Client: The target is a lithostathine-1-alpha-like protein from Rajidae: MPAASYTKDNVFIRAEKTWIEAQNFCRVEHSDLVSIQSLEENALVAQVLQSDMPAWIGLFNRHQSEYSWMWANGDEFIYSNWDNFYPMDYATMSVCVIMLNGRWKDVPCDFKFSFVCYRG

The starting nanobody, numbered sequentially, is: QVQLQESGGGLVQPGGSLRLSCAASGSIVRIATMGWYRQPPGKQREWVATIISTGKTKYADSVKGRFAISRDNAKNTVYLQMNDLKPEDTAVYYCNALTERAESWGQGTQVTVSS

This is the structural model for those sequences.
């Protein structure tokens, strides 16, 4: 029986959903969209994904009060693994973050991607 | 299901210009970004330019002021206008698109800048 009280189980969900839909799925079925706090955690999330396949992670930026990066589960934003020259900065729109080949890219939140939940 | 086809490569003298094109076809999903990468002889592939759905662009420092990326949404085509070409611009140039299903790559087009 796995005892995962100190480690997250990353669950890749192959279903094309907007970021909000993916977050709702994760919260009903698991815990939340994945949060990544270190290079080691980043590598574990990348391991559940297929090469060249984009997937939502739990990072987002709402332009309601200020431009700031937040994790869906409330974790502090202390680590990033942006792809070269990302974030692109979509200026006035809310953006969400995908992982692709272990690196992060910001995109509009209404795009539909597969996604990674965690169970922890 | 998005297929990318580059064209416009060739041999050009230093100081010359080329315009690369990349046409997207196949099953249509939304495209978040399109861009150009290049692989110089014996080196790793490197990023050149990206254009996002809002039309905002970014360029590698080595090409700023000389290259311009643009897109024609009616033709599902992205372009790379390359001016003031230098020998170090010699590379295979790859078109790239990020779609809802995958990152897609073209086959590449050769650009050679030589006397």
């Amino acid at each position: 029986m796995p005892a995962a009280s100190y480690t997250k189980d990353n669950v890749f969900i192959r279903a094309e959903k907007t970021w909000i839909e993916a977050q709702n799925f994760c919260r009903v079925e698991h815990s939340d969209l994945v949060s990544i706090q270190s290079l080691e955690e980043n590598a574990l999330v990348a391991q559940v994904l297929q090469s060249d396949m984009p997937a939502w992670i739990g990072l987002f930026n709402r332009h309601q009060s200020e431009y700031s990066w937040m994790w869906a589960n409330g974790d502090e934003f202390i680590y990033s693994n942006w792809d070269n020259f990302y974030p692109m900065d979509y200026a006035t729109m809310s953006v969400c973050v995908i992982m692709l080949n272990g690196r992060w890219k910001d995109v509009p939140c209404d795009f539909k991607f597969s996604f990674v939940c965690y169970r922890g | 299901q998005v297929q990318l086809q580059e064209s416009g490569g060739g041999l050009v003298q230093p100081g010359g210009s080329l315009r690369l094109s990349c046409a997207a076809s196949g099953s249509i999903v939304r495209i978040a970004t399109m861009g150009w990468y290049r692989q110089p002889p014996g080196k790793q592939r490197e990023w050149v330019a990206t254009i996002i759905s809002t039309g905002k662009t970014k360029y590698a420092d080595s090409v700023k002021g000389r290259f311009a990326i643009s897109r024609d949404n009616a033709k599902n085509t992205v372009y790379l206008q390359m001016n003031d070409l230098k020998p170090e611009d010699t590379a295979v140039y790859y078109c790239n698109a990020l779609t809802e299903r995958a990152e897609s790559w073209g086959q590449g087009t050769q650009v050679t800048v030589s006397s």

Consultant: All structures and outcomes here are predicted by a model, not measured, and real binding may differ.

Client: The first trial is I52P+L98K. What do those binder residues touch?

Consultant: I52, in CDR2, rests against target M88 and Y90, and L98, in CDR3, against target P54 and I98. The pair is predicted to destabilize the complex greatly, and no reliable placement emerges. Proline may distort the loop, or lysine may bring charge into a nonpolar contact. The starting design remains the template for the next trial.

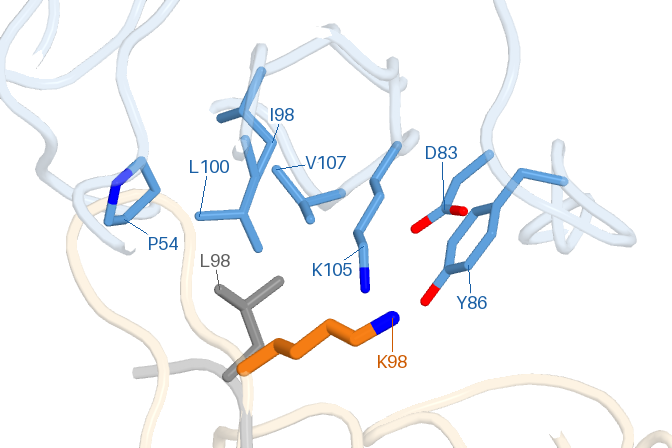
L98K near target P54 and I98, with the old side chain gray, the new one orange and target residues blue. Only one of the repeated predictions is pictured each time, with dashes for its possible hydrogen bonds; only those that persist from model to model count as bonds in the text.

Client: What about T33F+T50Y?

Consultant: T33, in CDR1, only grazes target Y86 and Y90, while T50, in CDR2, meets target M88. This variant comes out far behind in the prediction. Both new rings lie against M88, so they may crowd a space better suited to small residues.

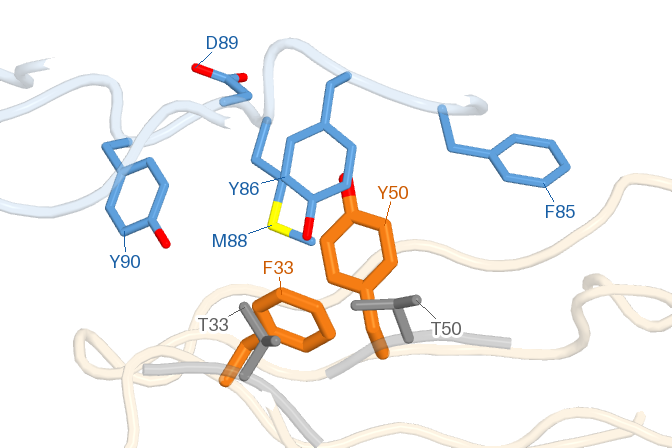
T33F+T50Y beside target Y86, M88 and Y90.

Client: And T50I+T99I+E103I?

Consultant: T50 contacts target M88, and T99 skims target P54 and F113. E103 forms a salt bridge with target K105, leans on L100 and shares a backbone hydrogen bond with D52, despite their like charges. Computed binding goes down. I50 adds target Y86, I99 stays peripheral, and I103 touches target D52 and L100. Losing the salt bridge and hydrogen bond plausibly outweighs the added nonpolar contact.

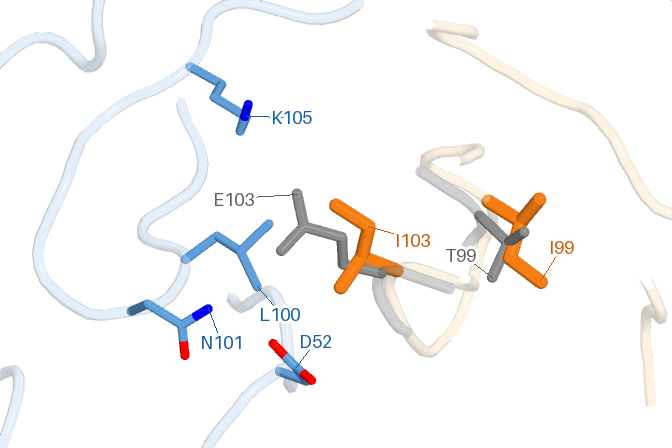
T99I+E103I with target D52, L100 and K105.

Client: How does R30P+S53V+A102F fare?

Consultant: R30, in CDR1, lies on target F111 and holds D110 through a salt bridge and a hydrogen bond to its backbone. S53 brushes target Y90 and P108, and A102 brushes target D52 and P54. The result is a predicted loss. P30 keeps only F111, V53 adds little, and F102 reaches target M53, while binder E100 loses contacts. Releasing D110 may be part of the cost.

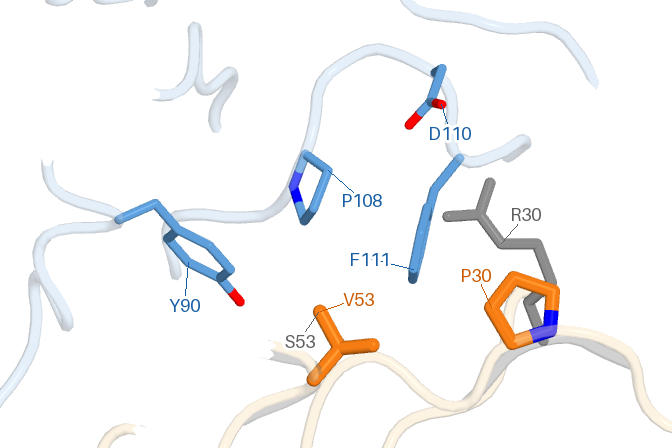
R30P+S53V near target Y90, D110 and F111.

Client: What happens with T54I+E103V?

Consultant: T54, in CDR2, sits at the fringe of target Y90 and M93, and E103 pairs with target K105. The modelled interface deteriorates sharply. The nanobody docks differently, with I54 against target K105 and F113, and V103 just grazing T92. Removing the glutamate may free it to move, though the other mutation could contribute.

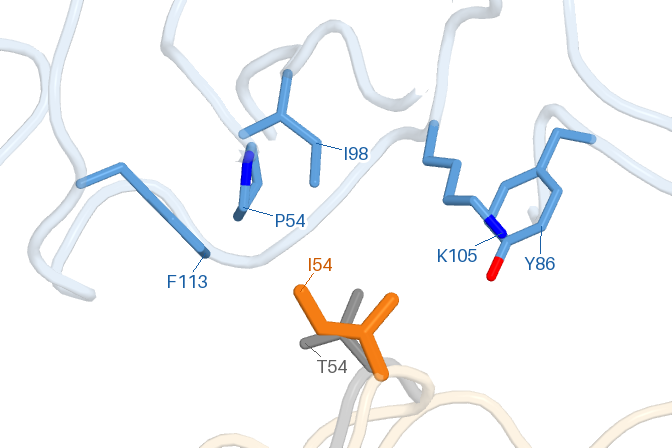
T54I with target K105 and F113.

Client: Where does T33W+E100W lead?

Consultant: T33 lightly touches target Y86 and Y90. E100, in CDR3, lies along target F111 and K112, hydrogen bonding to the latter's backbone. The prediction shows a large loss. The binder shifts, putting W33 on target K105 and V107, and W100 on E16, M53 and F113, with a hydrogen bond to E16. Binder R30 loses its salt bridge, so these bulky rings seem to make contacts at the expense of existing ones.

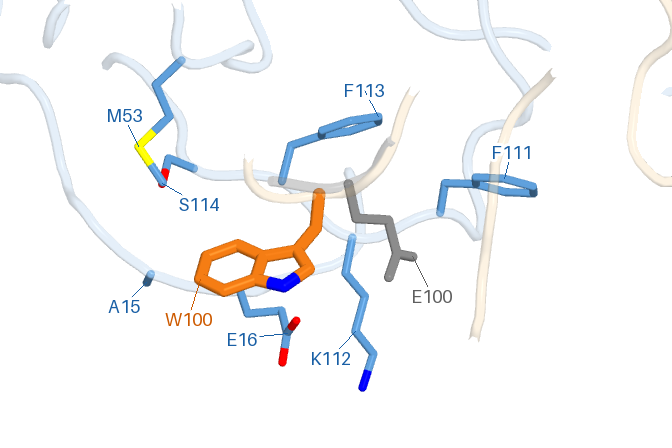
E100W among target E16, M53 and F113.

Client: What does L98D+E100Q do?

Consultant: L98 covers target P54 and I98, and E100 meets target F111 and K112. Computed binding falls steeply, with no dependable pose. Burying aspartate against nonpolar residues is a likely cost, but glutamine's effect cannot be separated.

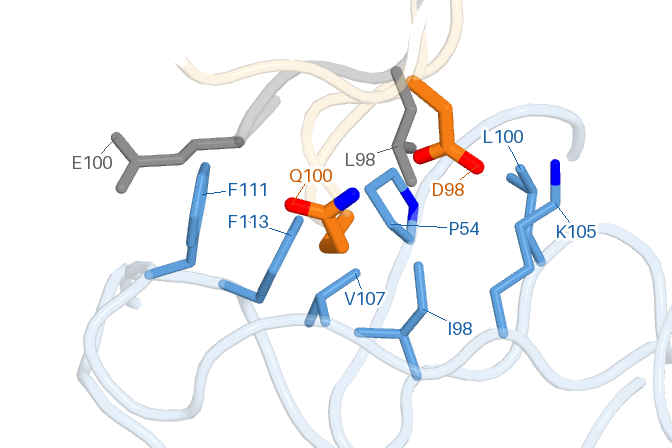
L98D+E100Q near target P54, I98 and F111.

Client: How about L98P+A102I?

Consultant: Both L98 and A102 border target P54, the leucine closely and the alanine faintly. These mutations are predicted to destabilize the complex severely, and the model cannot settle on an arrangement. Proline and branched isoleucine both restrict the backbone, which could misshape CDR3.

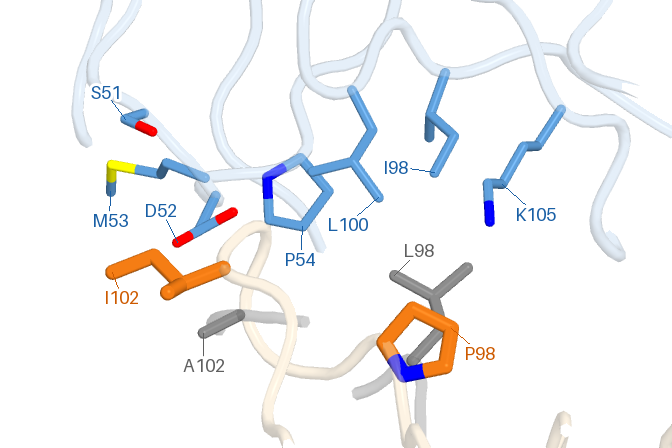
L98P+A102I around target D52, P54 and I98.

Client: And S53F+L98W?

Consultant: S53 hardly reaches target Y90 and P108, whereas L98 fits against target P54 and I98. The design lands far behind in the prediction, without a trustworthy pose. Tryptophan is hydrophobic like leucine, so size may matter at 98, though the phenylalanine could also clash.

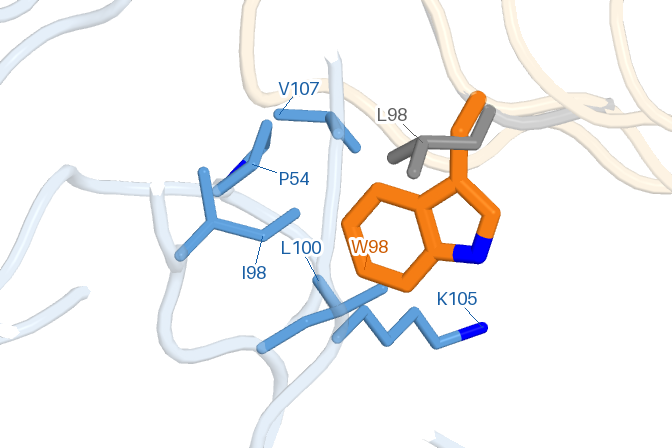
L98W beside target P54, I98 and L100.

Client: What comes of T33N+I52L+S53I?

Consultant: T33 skims target Y86 and Y90, I52 contacts target M88 and Y90, and S53 skims Y90 and P108. The modelled interface improves, and this becomes the template. N33 hydrogen bonds to both tyrosines, L52 keeps the same partners, and I53 nestles against target Y90 and F111. Binder A32 also gains Y90, although binder K56 and K58 give up some hydrogen bonds to the target backbone. Enclosing Y90 with polar and nonpolar partners probably helps, but no single mutation can take the credit.

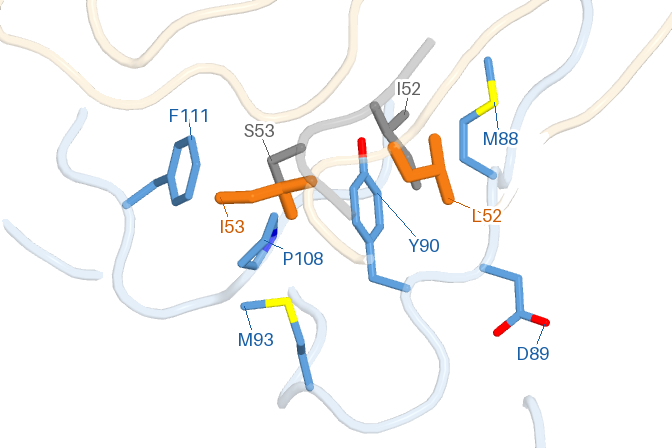
I52L+S53I with target M88, Y90 and F111.

Client: On that template, what about L52F+A102M?

Consultant: L52 rests on target M88 and Y90, and A102 grazes target P54. Computed binding drops a long way. The replacements have the same partners, but binder A32 loses Y90 and binder R30 loses its hydrogen bond to target D110. Perhaps the extra bulk nudges CDR1 out of place.

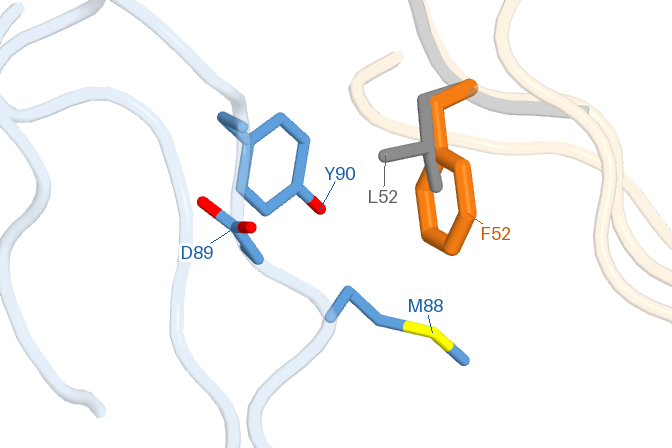
L52F against target M88 and Y90.

Client: How does A32T+T50I+R101K turn out?

Consultant: A32 tucks against target Y90 and F111, T50 touches M88, and R101 only skirts target E16 and P54 in this template. It is a large predicted loss. K101 gains a salt bridge with E16 and I50 keeps M88, but T32 loses Y90. That snug CDR1 site may have little room for a branched residue.

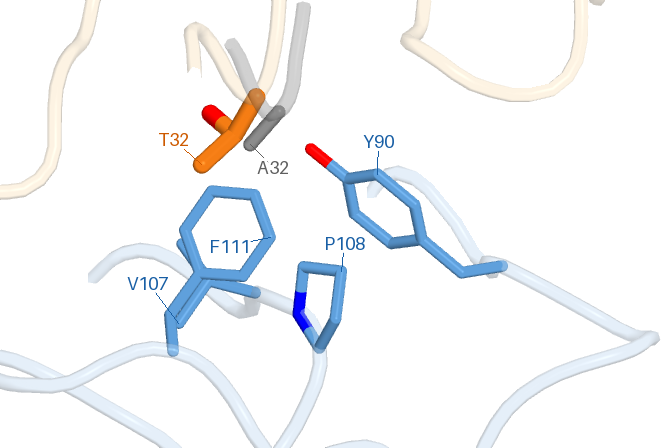
A32T near target Y90 and F111.

Client: What follows from R30S+T54V?

Consultant: R30 engages target D110 and F111, and T54 now leans on target M93. The modelled interface deteriorates greatly. The nanobody takes another pose, where neither new residue keeps a consistent target contact. Serine lacks arginine's reach and charge, so an anchor may be gone.

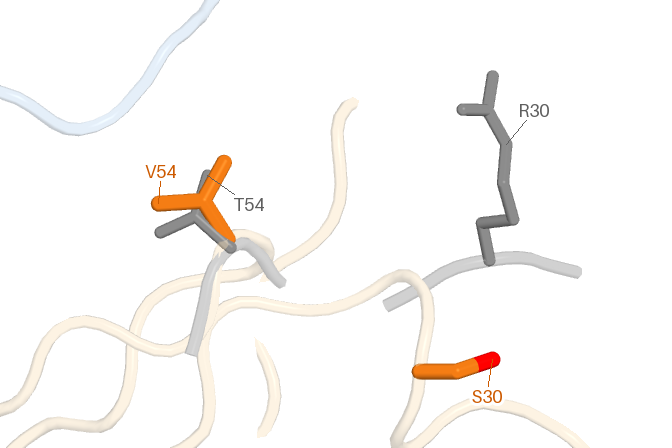
A close-up of the binder's R30S+T54V mutations.

Client: And A32G+T50M+L98A?

Consultant: A32 meets target Y90 and F111, T50 meets M88, and L98 now sits on target I98 and V107. The trio comes out far behind in the prediction, with no convincing placement. Trimming positions 32 and 98 likely leaves gaps, while methionine may be too long for 50.

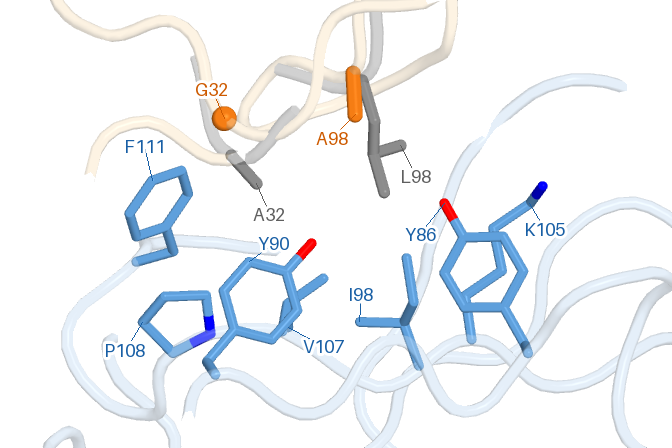
A32G+L98A with target Y90, I98, V107 and F111.

Client: What is expected of R30G+N33D?

Consultant: R30 pairs with target D110, and N33 hydrogen bonds to target Y86 and Y90. Computed binding goes down heavily, and the pose becomes uncertain. Removing a positive charge and adding a negative one probably suits this surface poorly, since target D106 and D110 are nearby.

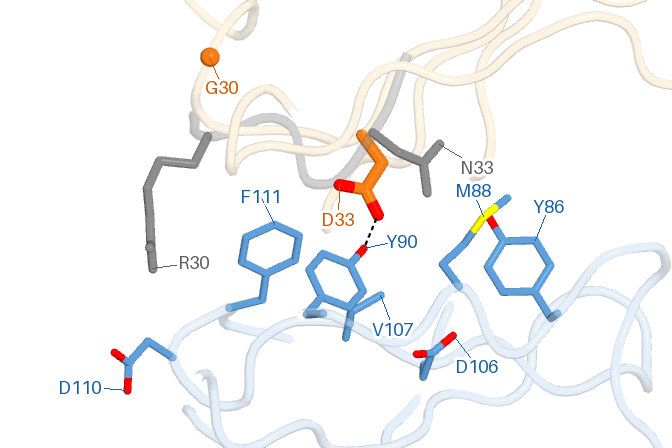
R30G+N33D near target Y86, Y90 and D110.

Client: How about R30Y+L52I?

Consultant: R30 contacts target D110 and F111, while L52, which returns to its starting isoleucine, contacts M88 and Y90. A large loss is predicted. I52 keeps both partners and Y30 keeps F111, but the bonds to D110 disappear, and binder T54 leaves target M93. Contact with F111 alone seems a poor substitute for arginine's charge pairing.

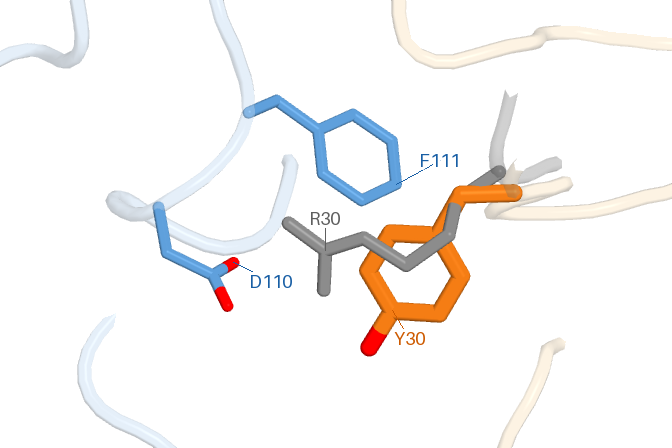
R30Y beside target D110 and F111.

Client: What does T99S+A102G bring?

Consultant: In CDR3, T99 just brushes target F113, and A102 target P54. The pair is predicted to stabilize the complex and becomes the template. Both new residues remain marginal to the interface. Binder L98 trades target I98 for Y86, and binder K58 loses some contacts. These changes do not clearly explain the gain, though smaller residues might let the loop settle more comfortably.

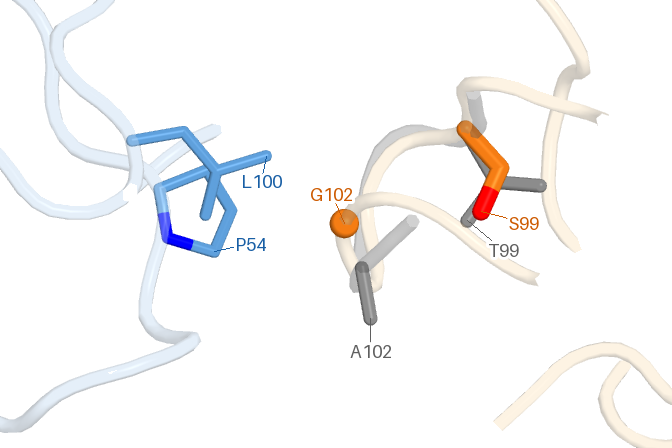
T99S+A102G with target P54 and L100.

Client: And L52T+L98V+E100R?

Consultant: L52 lies on target M88 and Y90, L98 on target Y86 and K105, and E100 along F111 and K112. The modelled interface deteriorates markedly. T52 keeps its partners, but V98 loses Y86. R100 leaves F111 and K112 for target F113 and a salt bridge with E16, while binder R101 loses its own bridge to E16. The arginines may compete for one partner, and the shorter side chains may fill less space.

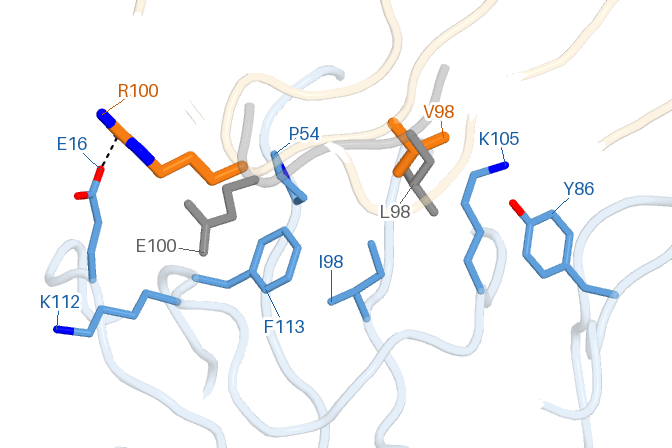
L98V+E100R near target E16, Y86 and K105.

Client: Which design is best overall?

Consultant: The one carrying T33N+I52L+S53I+T99S+A102G, which comes out far ahead of the start in the prediction: QVQLQESGGGLVQPGGSLRLSCAASGSIVRIANMGWYRQPPGKQREWVATILITGKTKYADSVKGRFAISRDNAKNTVYLQMNDLKPEDTAVYYCNALSERGESWGQGTQVTVSS

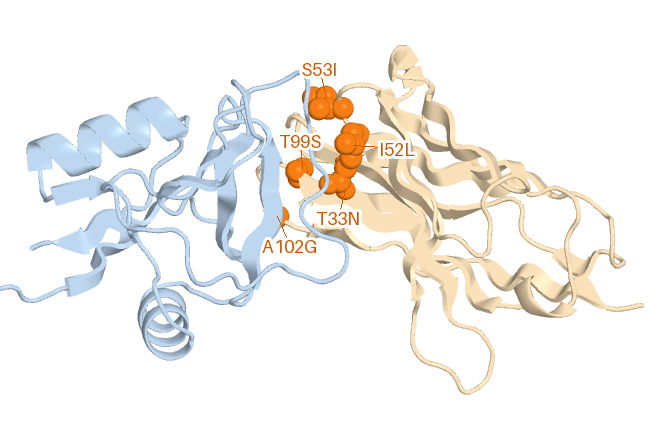
The whole final complex, with the target pale blue, the binder pale orange and side chains that differ from the start as orange spheres.

Client: What does this target want from a binder?

Consultant: The predictions favor a close fit around the target loop bearing Y86, M88 and Y90, and around F111. On the binder, that means small A32 and T50, hydrogen-bonding N33, and medium aliphatic side chains at 52, 53 and 98. Binder T54 touches target M93, and framework Y37 and W47 cover target F85.

They also favor matched charges: binder R30 with target D110, binder K56 with target D89, binder R101 with target E16, and binder E103 with target K105. Binder E100 and K58 hydrogen bond to the target backbone at K112 and M88, respectively. Small residues appear to suit binder positions 99 and 102.

The predictions argue against replacing binder R30, L98, E100 or E103, adding proline to the contact loops, or crowding the interface with new aromatic rings. Because every trial combines mutations, these preferences for individual positions remain inferences.